# Fitting a nanobody around a tyrosine on a cyclophilin-like domain

A tyrosine in a surface loop marks this site on a cyclophilin-like domain-containing protein from Bacillota, and our nanobody is modelled around it. All structures and binding effects here come from computation, not laboratory measurement.

Target sequence: MKRTRSLLFITVFSLSVLLAGCSNSEQAESKPGSSASVQVEASSESQTTDSETIEEENSVMNMIVQVGGSTFTATLEENAAVNALVEMMERGPVTIQMSDYSGFEKVGPLGTSLPTSNSQTTTQAGDIVLYQGNQIVIFYGSNSWSYTRLGRIDDLTGWEEALGSGTVTVTFSLEA

Starting nanobody, numbered sequentially: EVQLVESGGGLVQAGGSLRLSCVASGITLDDYGQAWYRQPPGNERDWVATIRGGKTYYADSVKGRFTVSRDNAKNTLYLQMNSLEPEDTATYYCWDPARAIWGQGTLVTVSS

Backbone model:
């Protein structure tokens, strides 16, 4: 129920960011080769006119995180663990039973091991990380430990409420 | 073989105390820590307490009544439970997230 109200505030914020640039930020961030006016999918308009140099922007991948009847979007990192996780999600949604662990995170087994690029990491609410190659950890608070970053929830409105207390089922999938 | 084995459960009257133990074999308990969970009859498993890097964390429902500790020389995790209430009745499990393993559980029944 409260989940629907949170979405309204997100929409308003997005519009104001576009006005901050007052110059070419309105010029379709995808550049002139991106067919500035049409809202159709970029792949049909601008045949990757800047595909060679804009890989990072065009390769920014989103992940859907469903929990507590709510749906969240996360932006994925670029690393070998994420590549492997995306391959898993290409075969179908990944559903994990996740439990509180220290009062600031939910932890659950992925069911397989992914390649790691562990480093000392200070997390924030919304961070999604890989622990020991085989555990997914999602944060509603902060911790400092050795993790591989996977991604981050884009909008935290309603995030901690949706996670709730106790064990929760979380489904990770790709955008359709 | 890697195992976690809980013990110390039993029947206790409200207001009483129990100490649970979780002995690890085949692994050494690590600095990422371990946790206690409990599963009340007919319900899901809920987090109770964590010890990580010498710090302790507790669910709100048990703060001030329960104390988690670890004896590294004995490779054993403890849960001291004081001022027990009937709502604390559950099977208690220990969990090692680094190995993704659970113990078999020990039943605690708190009678009013």
């Amino acid at each position: 129920m409260k989940r629907t109200r949170s979405l309204l505030f997100i929409t308003v914020f997005s519009l104001s960011v576009l006005l901050a640039g007052c110059s070419n930020s309105e010029q379709a961030e995808s550049k002139p080769g991106s067919s500035a006016s049409v809202q159709v999918e970029a792949s049909s308009e601008s045949q990757t006119t800047d595909s060679e140099t804009i890989e990072e922007e065009n390769s920014v991948m989103n992940m859907i995180v469903q929990v507590g009847g709510s749906t969240f979007t996360a932006t994925l990192e670029e690393n070998a663990a994420v590549n492997a996780l995306v391959e898993m999600m290409e075969r179908g949604p990944v559903t994990i039973q996740m439990s509180d662990y220290s009062g600031f995170e939910k932890v659950g087994p992925l069911g397989t091991s992914l390649p790691t690029s562990n480093s000392q990491t200070t997390t924030q609410a919304g961070d999604i990380v890989l622990y020991q190659g085989n555990q997914i950890v999602i944060f509603y608070g902060s911790n400092s430990w050795s993790y591989t970053r996977l991604g981050r929830i884009d909008d935290l409105t309603g995030w901690e409420e949706a996670l709730g207390s106790g064990t929760v089922t979380v489904t990770f999938s790709l955008e359709a | 073989e890697v195992q976690l084995v809980e013990s110390g459960g039993g029947l206790v009257q409200a207001g009483g105390s129990l100490r649970l133990s979780c002995v690890a074999s085949g692994i050494t308990l690590d600095d990422y820590g371990q946790a206690w969970y409990r599963q009340p009859p007919g319900n899901e498993r809920d987090w109770v307490a964590t010890i990580r890097g010498g710090k302790t964390y507790y669910a709100d429902s048990v703060k001030g009544r329960f104390t988690v500790s670890r004896d590294n020389a004995k490779n054993t995790l403890y849960l001291q439970m004081n001022s027990l209430e009937p709502e604390d009745t559950a099977t208690y499990y220990c969990w090692d997230p680094a190995r993704a393993i659970w113990g078999q559980g020990t039943l605690v029944t708190v009678s009013s």

That tyrosine is the target's Tyr101, surrounded by the binder's Tyr32 and Ala35 in CDR1, framework Trp47, Thr50 and Arg52 in CDR2, and Trp95 and Pro97 in CDR3. Each design is made from, and compared with, the best sequence so far, called the template.

## The loops around the target's Tyr101

We begin with glutamate in place of Asp30, tryptophan in place of Tyr32 and serine in place of Tyr57; predicted binding is diminished. Asp30 only grazes the target, but Tyr32 hydrogen-bonds to target Glu105 and Tyr147, and Tyr57 in CDR2 rests against target Ser102 and Phe104. Tryptophan may be too bulky and serine too small, though no reliable model shows their contacts.

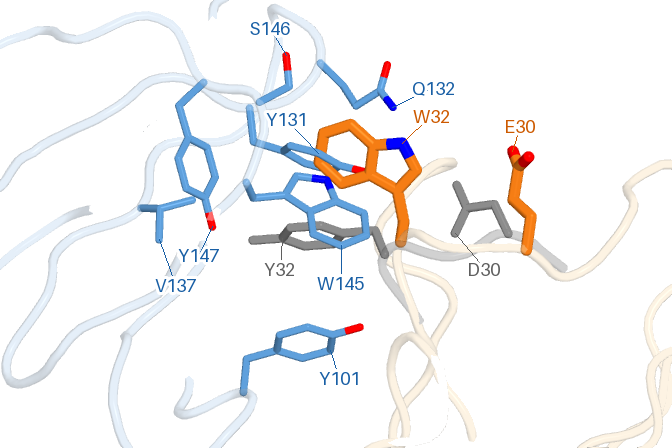
Tryptophan 32 and glutamate 30 (orange) overlay the template's old side chains (gray), with target Tyr101, Tyr131 and Trp145 in blue. The close-ups each come from a single predicted structure, whose polar contacts are dashed; the text goes by what most predictions agree on, which may be fewer bonds.

With proline in place of Arg52, glutamate in place of Tyr57 and glycine in place of Pro97, the predicted grip loosens sharply. Arg52 forms a salt bridge with target Glu105, and Pro97 lies against target Tyr101. The variant's placement is uncertain, but proline cannot supply the charge, and glycine probably leaves CDR3 floppier.

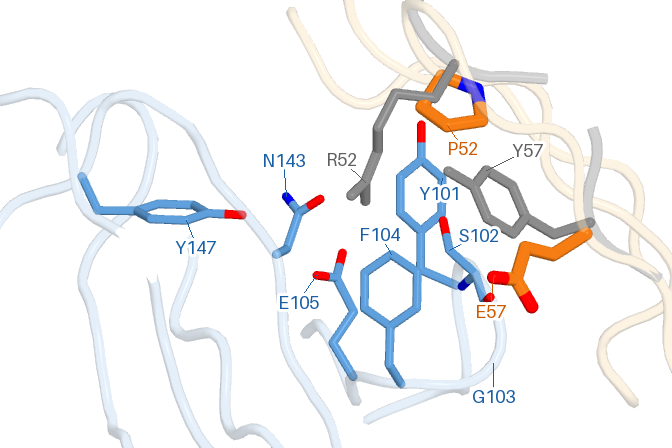
Proline 52 and glutamate 57 are laid onto the template's pose, with target Tyr101, Phe104 and Glu105.

Arginine in place of Tyr32, together with leucine in place of Pro97, is computed to reduce affinity. Both original rings touch target Tyr101. Flexible replacements may enclose it less neatly, although their contacts are unresolved.

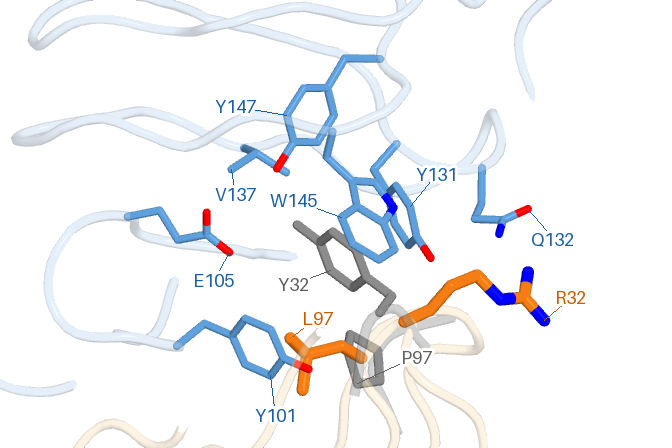
Arginine 32 and leucine 97 overlay the template, with target Tyr101, Tyr131 and Trp145.

Leucine in place of both Tyr32 and Ala35, with asparagine in place of Arg52, gives what is expected to be a much worse binder. Ala35 already reaches target Tyr101 with just a methyl group, so leucine may crowd it, while neutral asparagine cannot keep the salt bridge. No dependable complex emerges to check either idea.

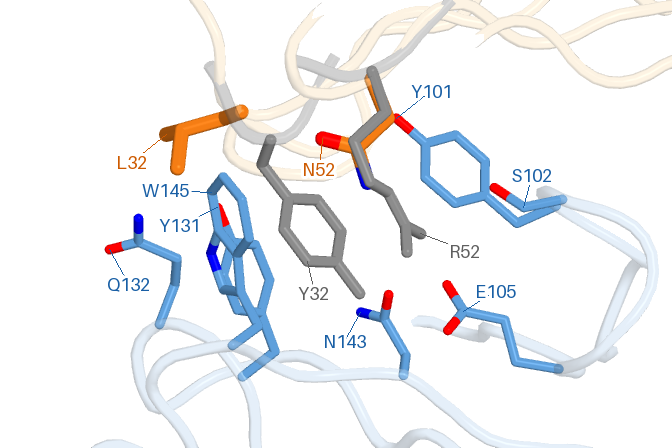
Asparagine 52 and leucine 32 overlay the template, with target Tyr101, Glu105 and Trp145.

## CDR2 and its neighbours

The next mutant has serine in place of Thr50 and leucine in place of Arg52; predicted binding is greatly diminished. Thr50 hydrogen-bonds to the backbone of target Tyr101. Serine retains a hydroxyl, whereas leucine has nothing to offer Arg52's polar partners, target Glu105 and Asn143. That makes leucine the likelier culprit, but the mutations are not tested apart and the bound geometry is uncertain.

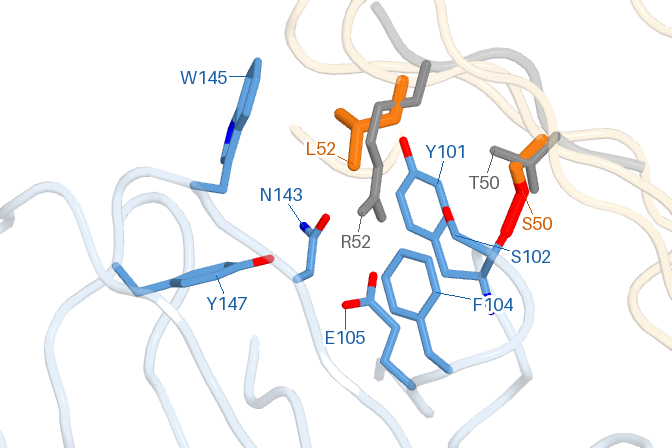
Leucine 52 and serine 50 appear with target Tyr101, Glu105 and Asn143.

With lysine in place of Arg52 and valine in place of Ala98, the modelled grip loosens greatly. Ala98, in CDR3, only brushes target Tyr131 and Gln132. Lysine keeps the positive charge, yet the variant finds no convincing placement. Arginine's flat, hydrogen-bonding guanidinium group may matter, or valine may be at fault.

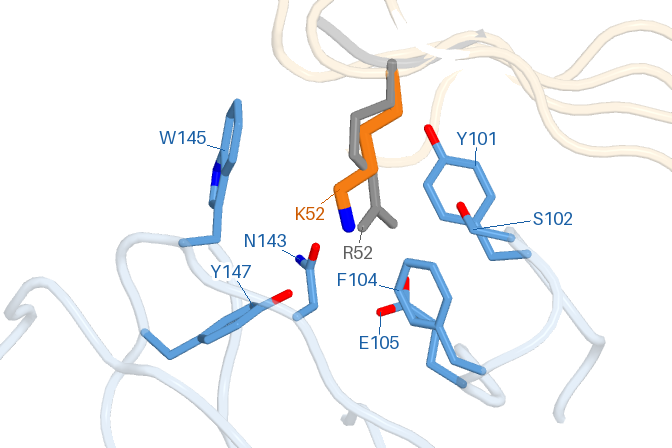
Lysine 52 overlays the template, with target Tyr101, Glu105 and Asn143.

Combining glutamate in place of Asp30, leucine in place of Tyr32 and tyrosine in place of Arg52 strongly reduces predicted affinity. The new contacts are unknown. An aromatic ring might imitate Arg52's packing against target Tyr101 and Phe104, but not its charge pairing.

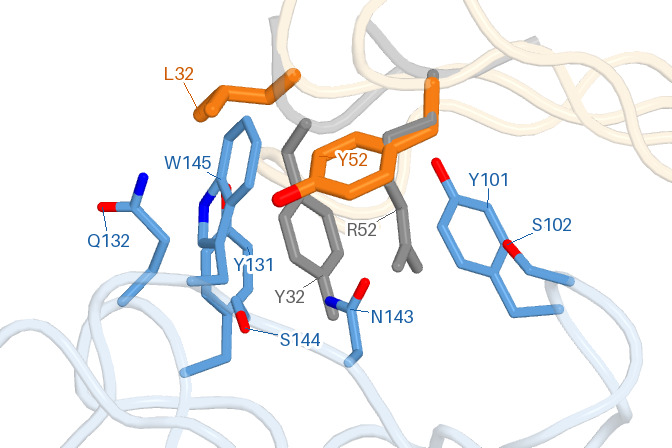
Tyrosine 52 and leucine 32 overlay the template, with target Tyr101, Asn143 and Trp145.

Arginine in place of Ala35 and histidine in place of Thr50 are predicted to make a far worse binder. Both original side chains are small and sit directly against target Tyr101. Larger ones plausibly take the space it needs, though no trustworthy structure confirms this. The starting nanobody remains the template.

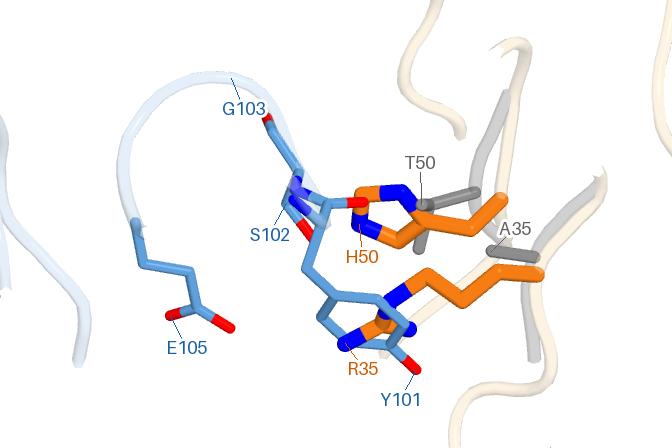
Histidine 50 and arginine 35 overlay the template, with target Tyr101, Ser102 and Glu105.

## CDR1 and the surface around the target's Tyr131

Now take valine in place of Tyr32, glutamine in place of Lys55 and histidine in place of Tyr57; predicted binding is enhanced. Val32 gives up tyrosine's aromatic packing and hydrogen bonds, instead leaning on target Gln132 and bonding through its backbone to target Tyr131. In CDR2, His57 keeps a ring against target Ser102 and Phe104, while position 55 makes no lasting contact before or after.

Nearby, Arg52 gains packing against target Trp145 as Asp31 loses it, and Gly33 loses its backbone bond to target Tyr101. A smaller residue 32 may let the loops settle differently, but no single mutation can be credited. All three enter the template.

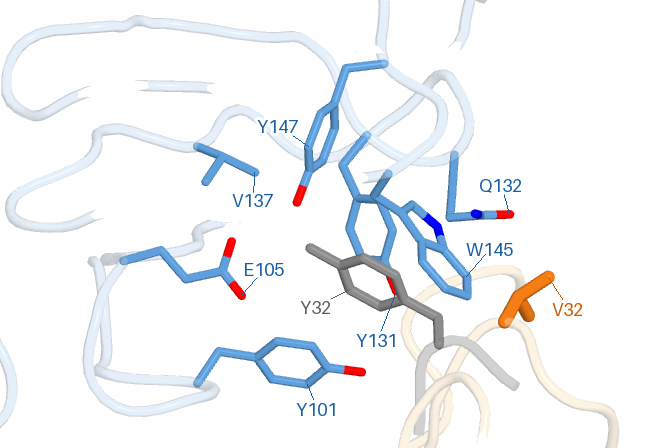
Valine in place of Tyr32 appears with target Tyr101, Tyr131, Gln132 and Trp145.

With aspartate in place of both Thr28 and Val32, and asparagine in place of Gln34, the predicted grip tightens greatly. The contacts do not explain why. Position 28 has no stable partner either way, Asp32 only skims the target Gln132 that valine pressed against, and position 34 still just grazes target Tyr101. Framework Tyr37 even loses its packing against target Ser99. These CDR1 mutations are all carried forward.

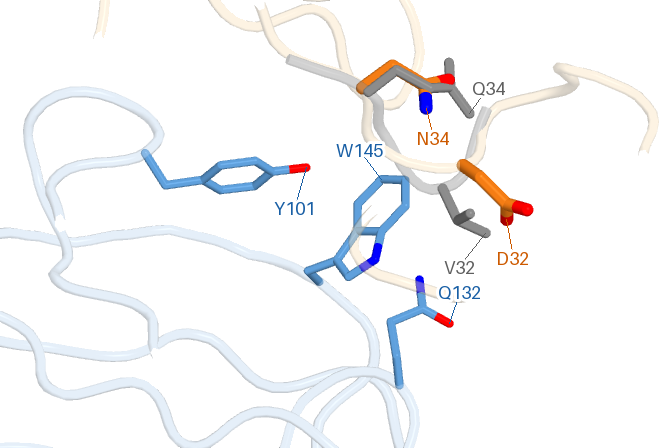
Aspartate 32 and asparagine 34 appear with target Tyr101, Gln132 and Trp145.

Proline in place of Ala35, glycine in place of Arg52 and valine in place of Pro97 together cause a large drop in computed affinity. In this template, Arg52 lies against the target's Tyr101 and Trp145, hydrogen-bonds to its Ser102 and Tyr131, and pairs with its Glu105. Glycine has no side chain for that work. The other mutations may reshape the backbone beside target Tyr101, but the complex is unresolved.

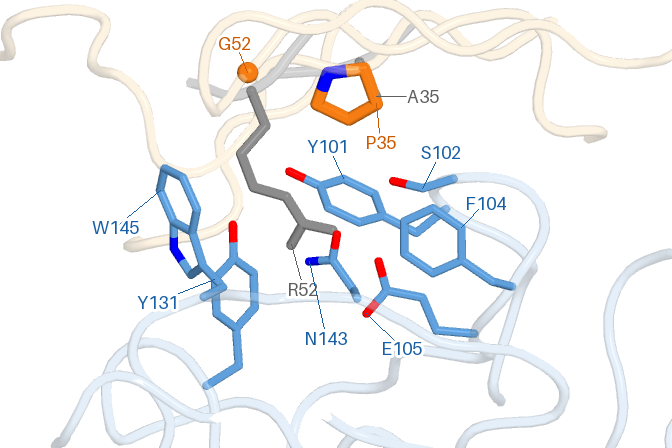
Glycine 52 and proline 35 overlay the template, with target Tyr101, Glu105 and Trp145.

Glutamate in place of Asp32, with arginine in place of Gly33, is expected to give a much poorer binder. Asp32 lightly touches target Gln132, as Gly33 does target Tyr101 and Tyr131. Light contact need not mean spare room: the larger residues, which cannot be placed reliably, may crowd the interface or distort CDR1.

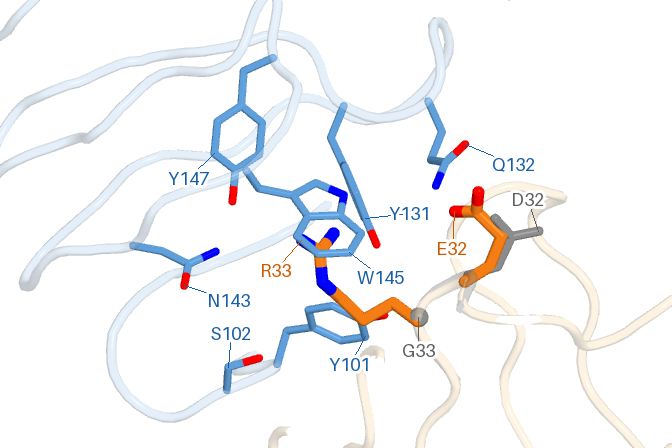
Arginine 33 and glutamate 32 overlay the template, with target Tyr101, Tyr131 and Gln132.

Another mutant has glycine in place of Asp31, alanine in place of Gly33 and phenylalanine in place of Pro97; predicted binding is severely diminished. Asp31 merely brushes target Trp145, but Pro97 nestles among target Tyr101, Tyr131 and Gln135. Phenylalanine may overfill that space, and shifting the glycine may alter CDR1's shape. The new contacts remain uncertain.

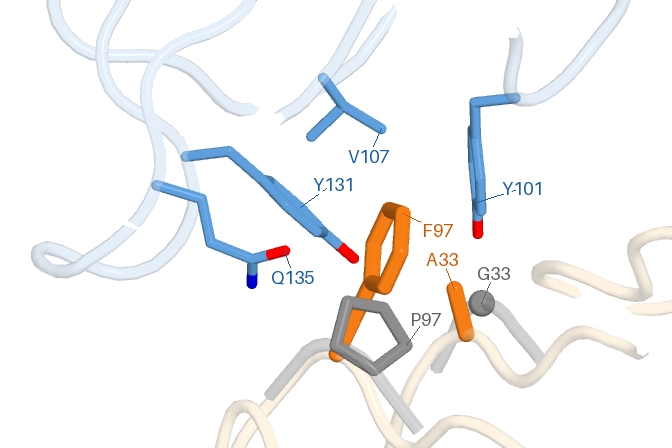
Phenylalanine 97 and alanine 33 appear with target Tyr101, Tyr131 and Gln135.

## The CDR3 edge and the centre of the site

With glycine in place of Arg99 and aspartate in place of Ala100, the modelled grip tightens substantially. Arg99 has no stable partner, whereas Gly99 lightly meets target Asn134. The binder's new Asp100 turns alanine's glancing contact with target Gln135 into a hydrogen bond, as suits a carboxylate facing an amide. This may help offset the loss of Arg52's bond to target Tyr131 and Pro97's packing against target Gln135, though removing arginine could also contribute. Both mutations join the template.

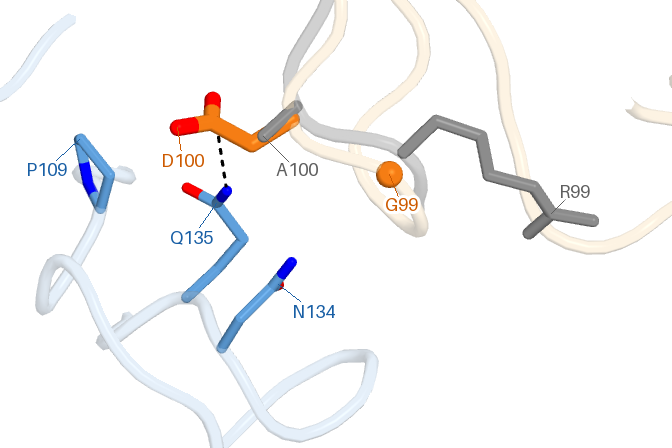
The binder's aspartate 100 and glycine 99 appear with target Pro109, Asn134 and Gln135.

Asparagine in place of Gly33, arginine in place of Asn34 and tyrosine in place of Arg52 are predicted to reduce affinity steeply. The design enlarges CDR1 residues that skirt target Tyr101 and removes the charge facing target Glu105. Either could be responsible, and no credible bound structure distinguishes them.

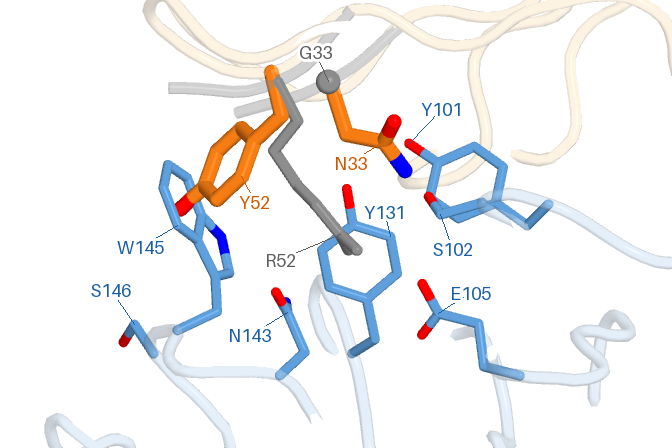
Tyrosine 52 and asparagine 33 overlay the template, with target Tyr101, Glu105 and Trp145.

## The whole interface

The best design carries Asp28, Asp32, Asn34, Gln55, His57, Gly99 and Asp100. It has a confidently modelled interface and is predicted to bind far better than the starting nanobody.

Its sequence: EVQLVESGGGLVQAGGSLRLSCVASGIDLDDDGNAWYRQPPGNERDWVATIRGGQTHYADSVKGRFTVSRDNAKNTLYLQMNSLEPEDTATYYCWDPAGDIWGQGTLVTVSS

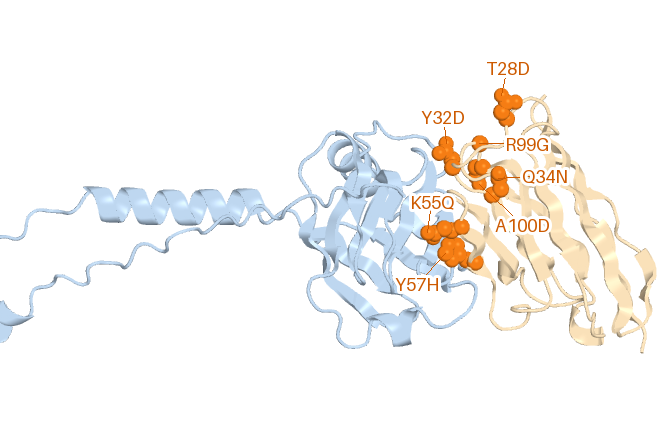
The final complex shows the target in pale blue, the binder in pale orange and the mutated side chains as orange spheres.

The predictions favor a close enclosure of target Tyr101: small side chains at binder positions 35 and 50, tryptophans at 47 and 95, and arginine at 52 to combine aromatic packing with a salt bridge to target Glu105. Framework Tyr37 and Arg45 add hydrogen bonds to target Asp100 and Thr167, although they, like the tryptophans, are never varied.

Around that centre, they favor a ring at binder position 57 against target Phe104, proline at 97 against target Tyr131, and glycine at 99 followed by a hydrogen-bond acceptor for target Gln135. Position 32 appears to suit a short side chain: in the final model, Asp32 bonds through its backbone to target Tyr131 and Gln132.

They disfavor added bulk at binder positions 33 and 35 and the replacements tried for Pro97 and Arg52, including lysine for the latter. Because every design combines mutations, these preferences are inferred from recurring patterns, and the clearest is that every design lacking Arg52 is predicted to bind far worse.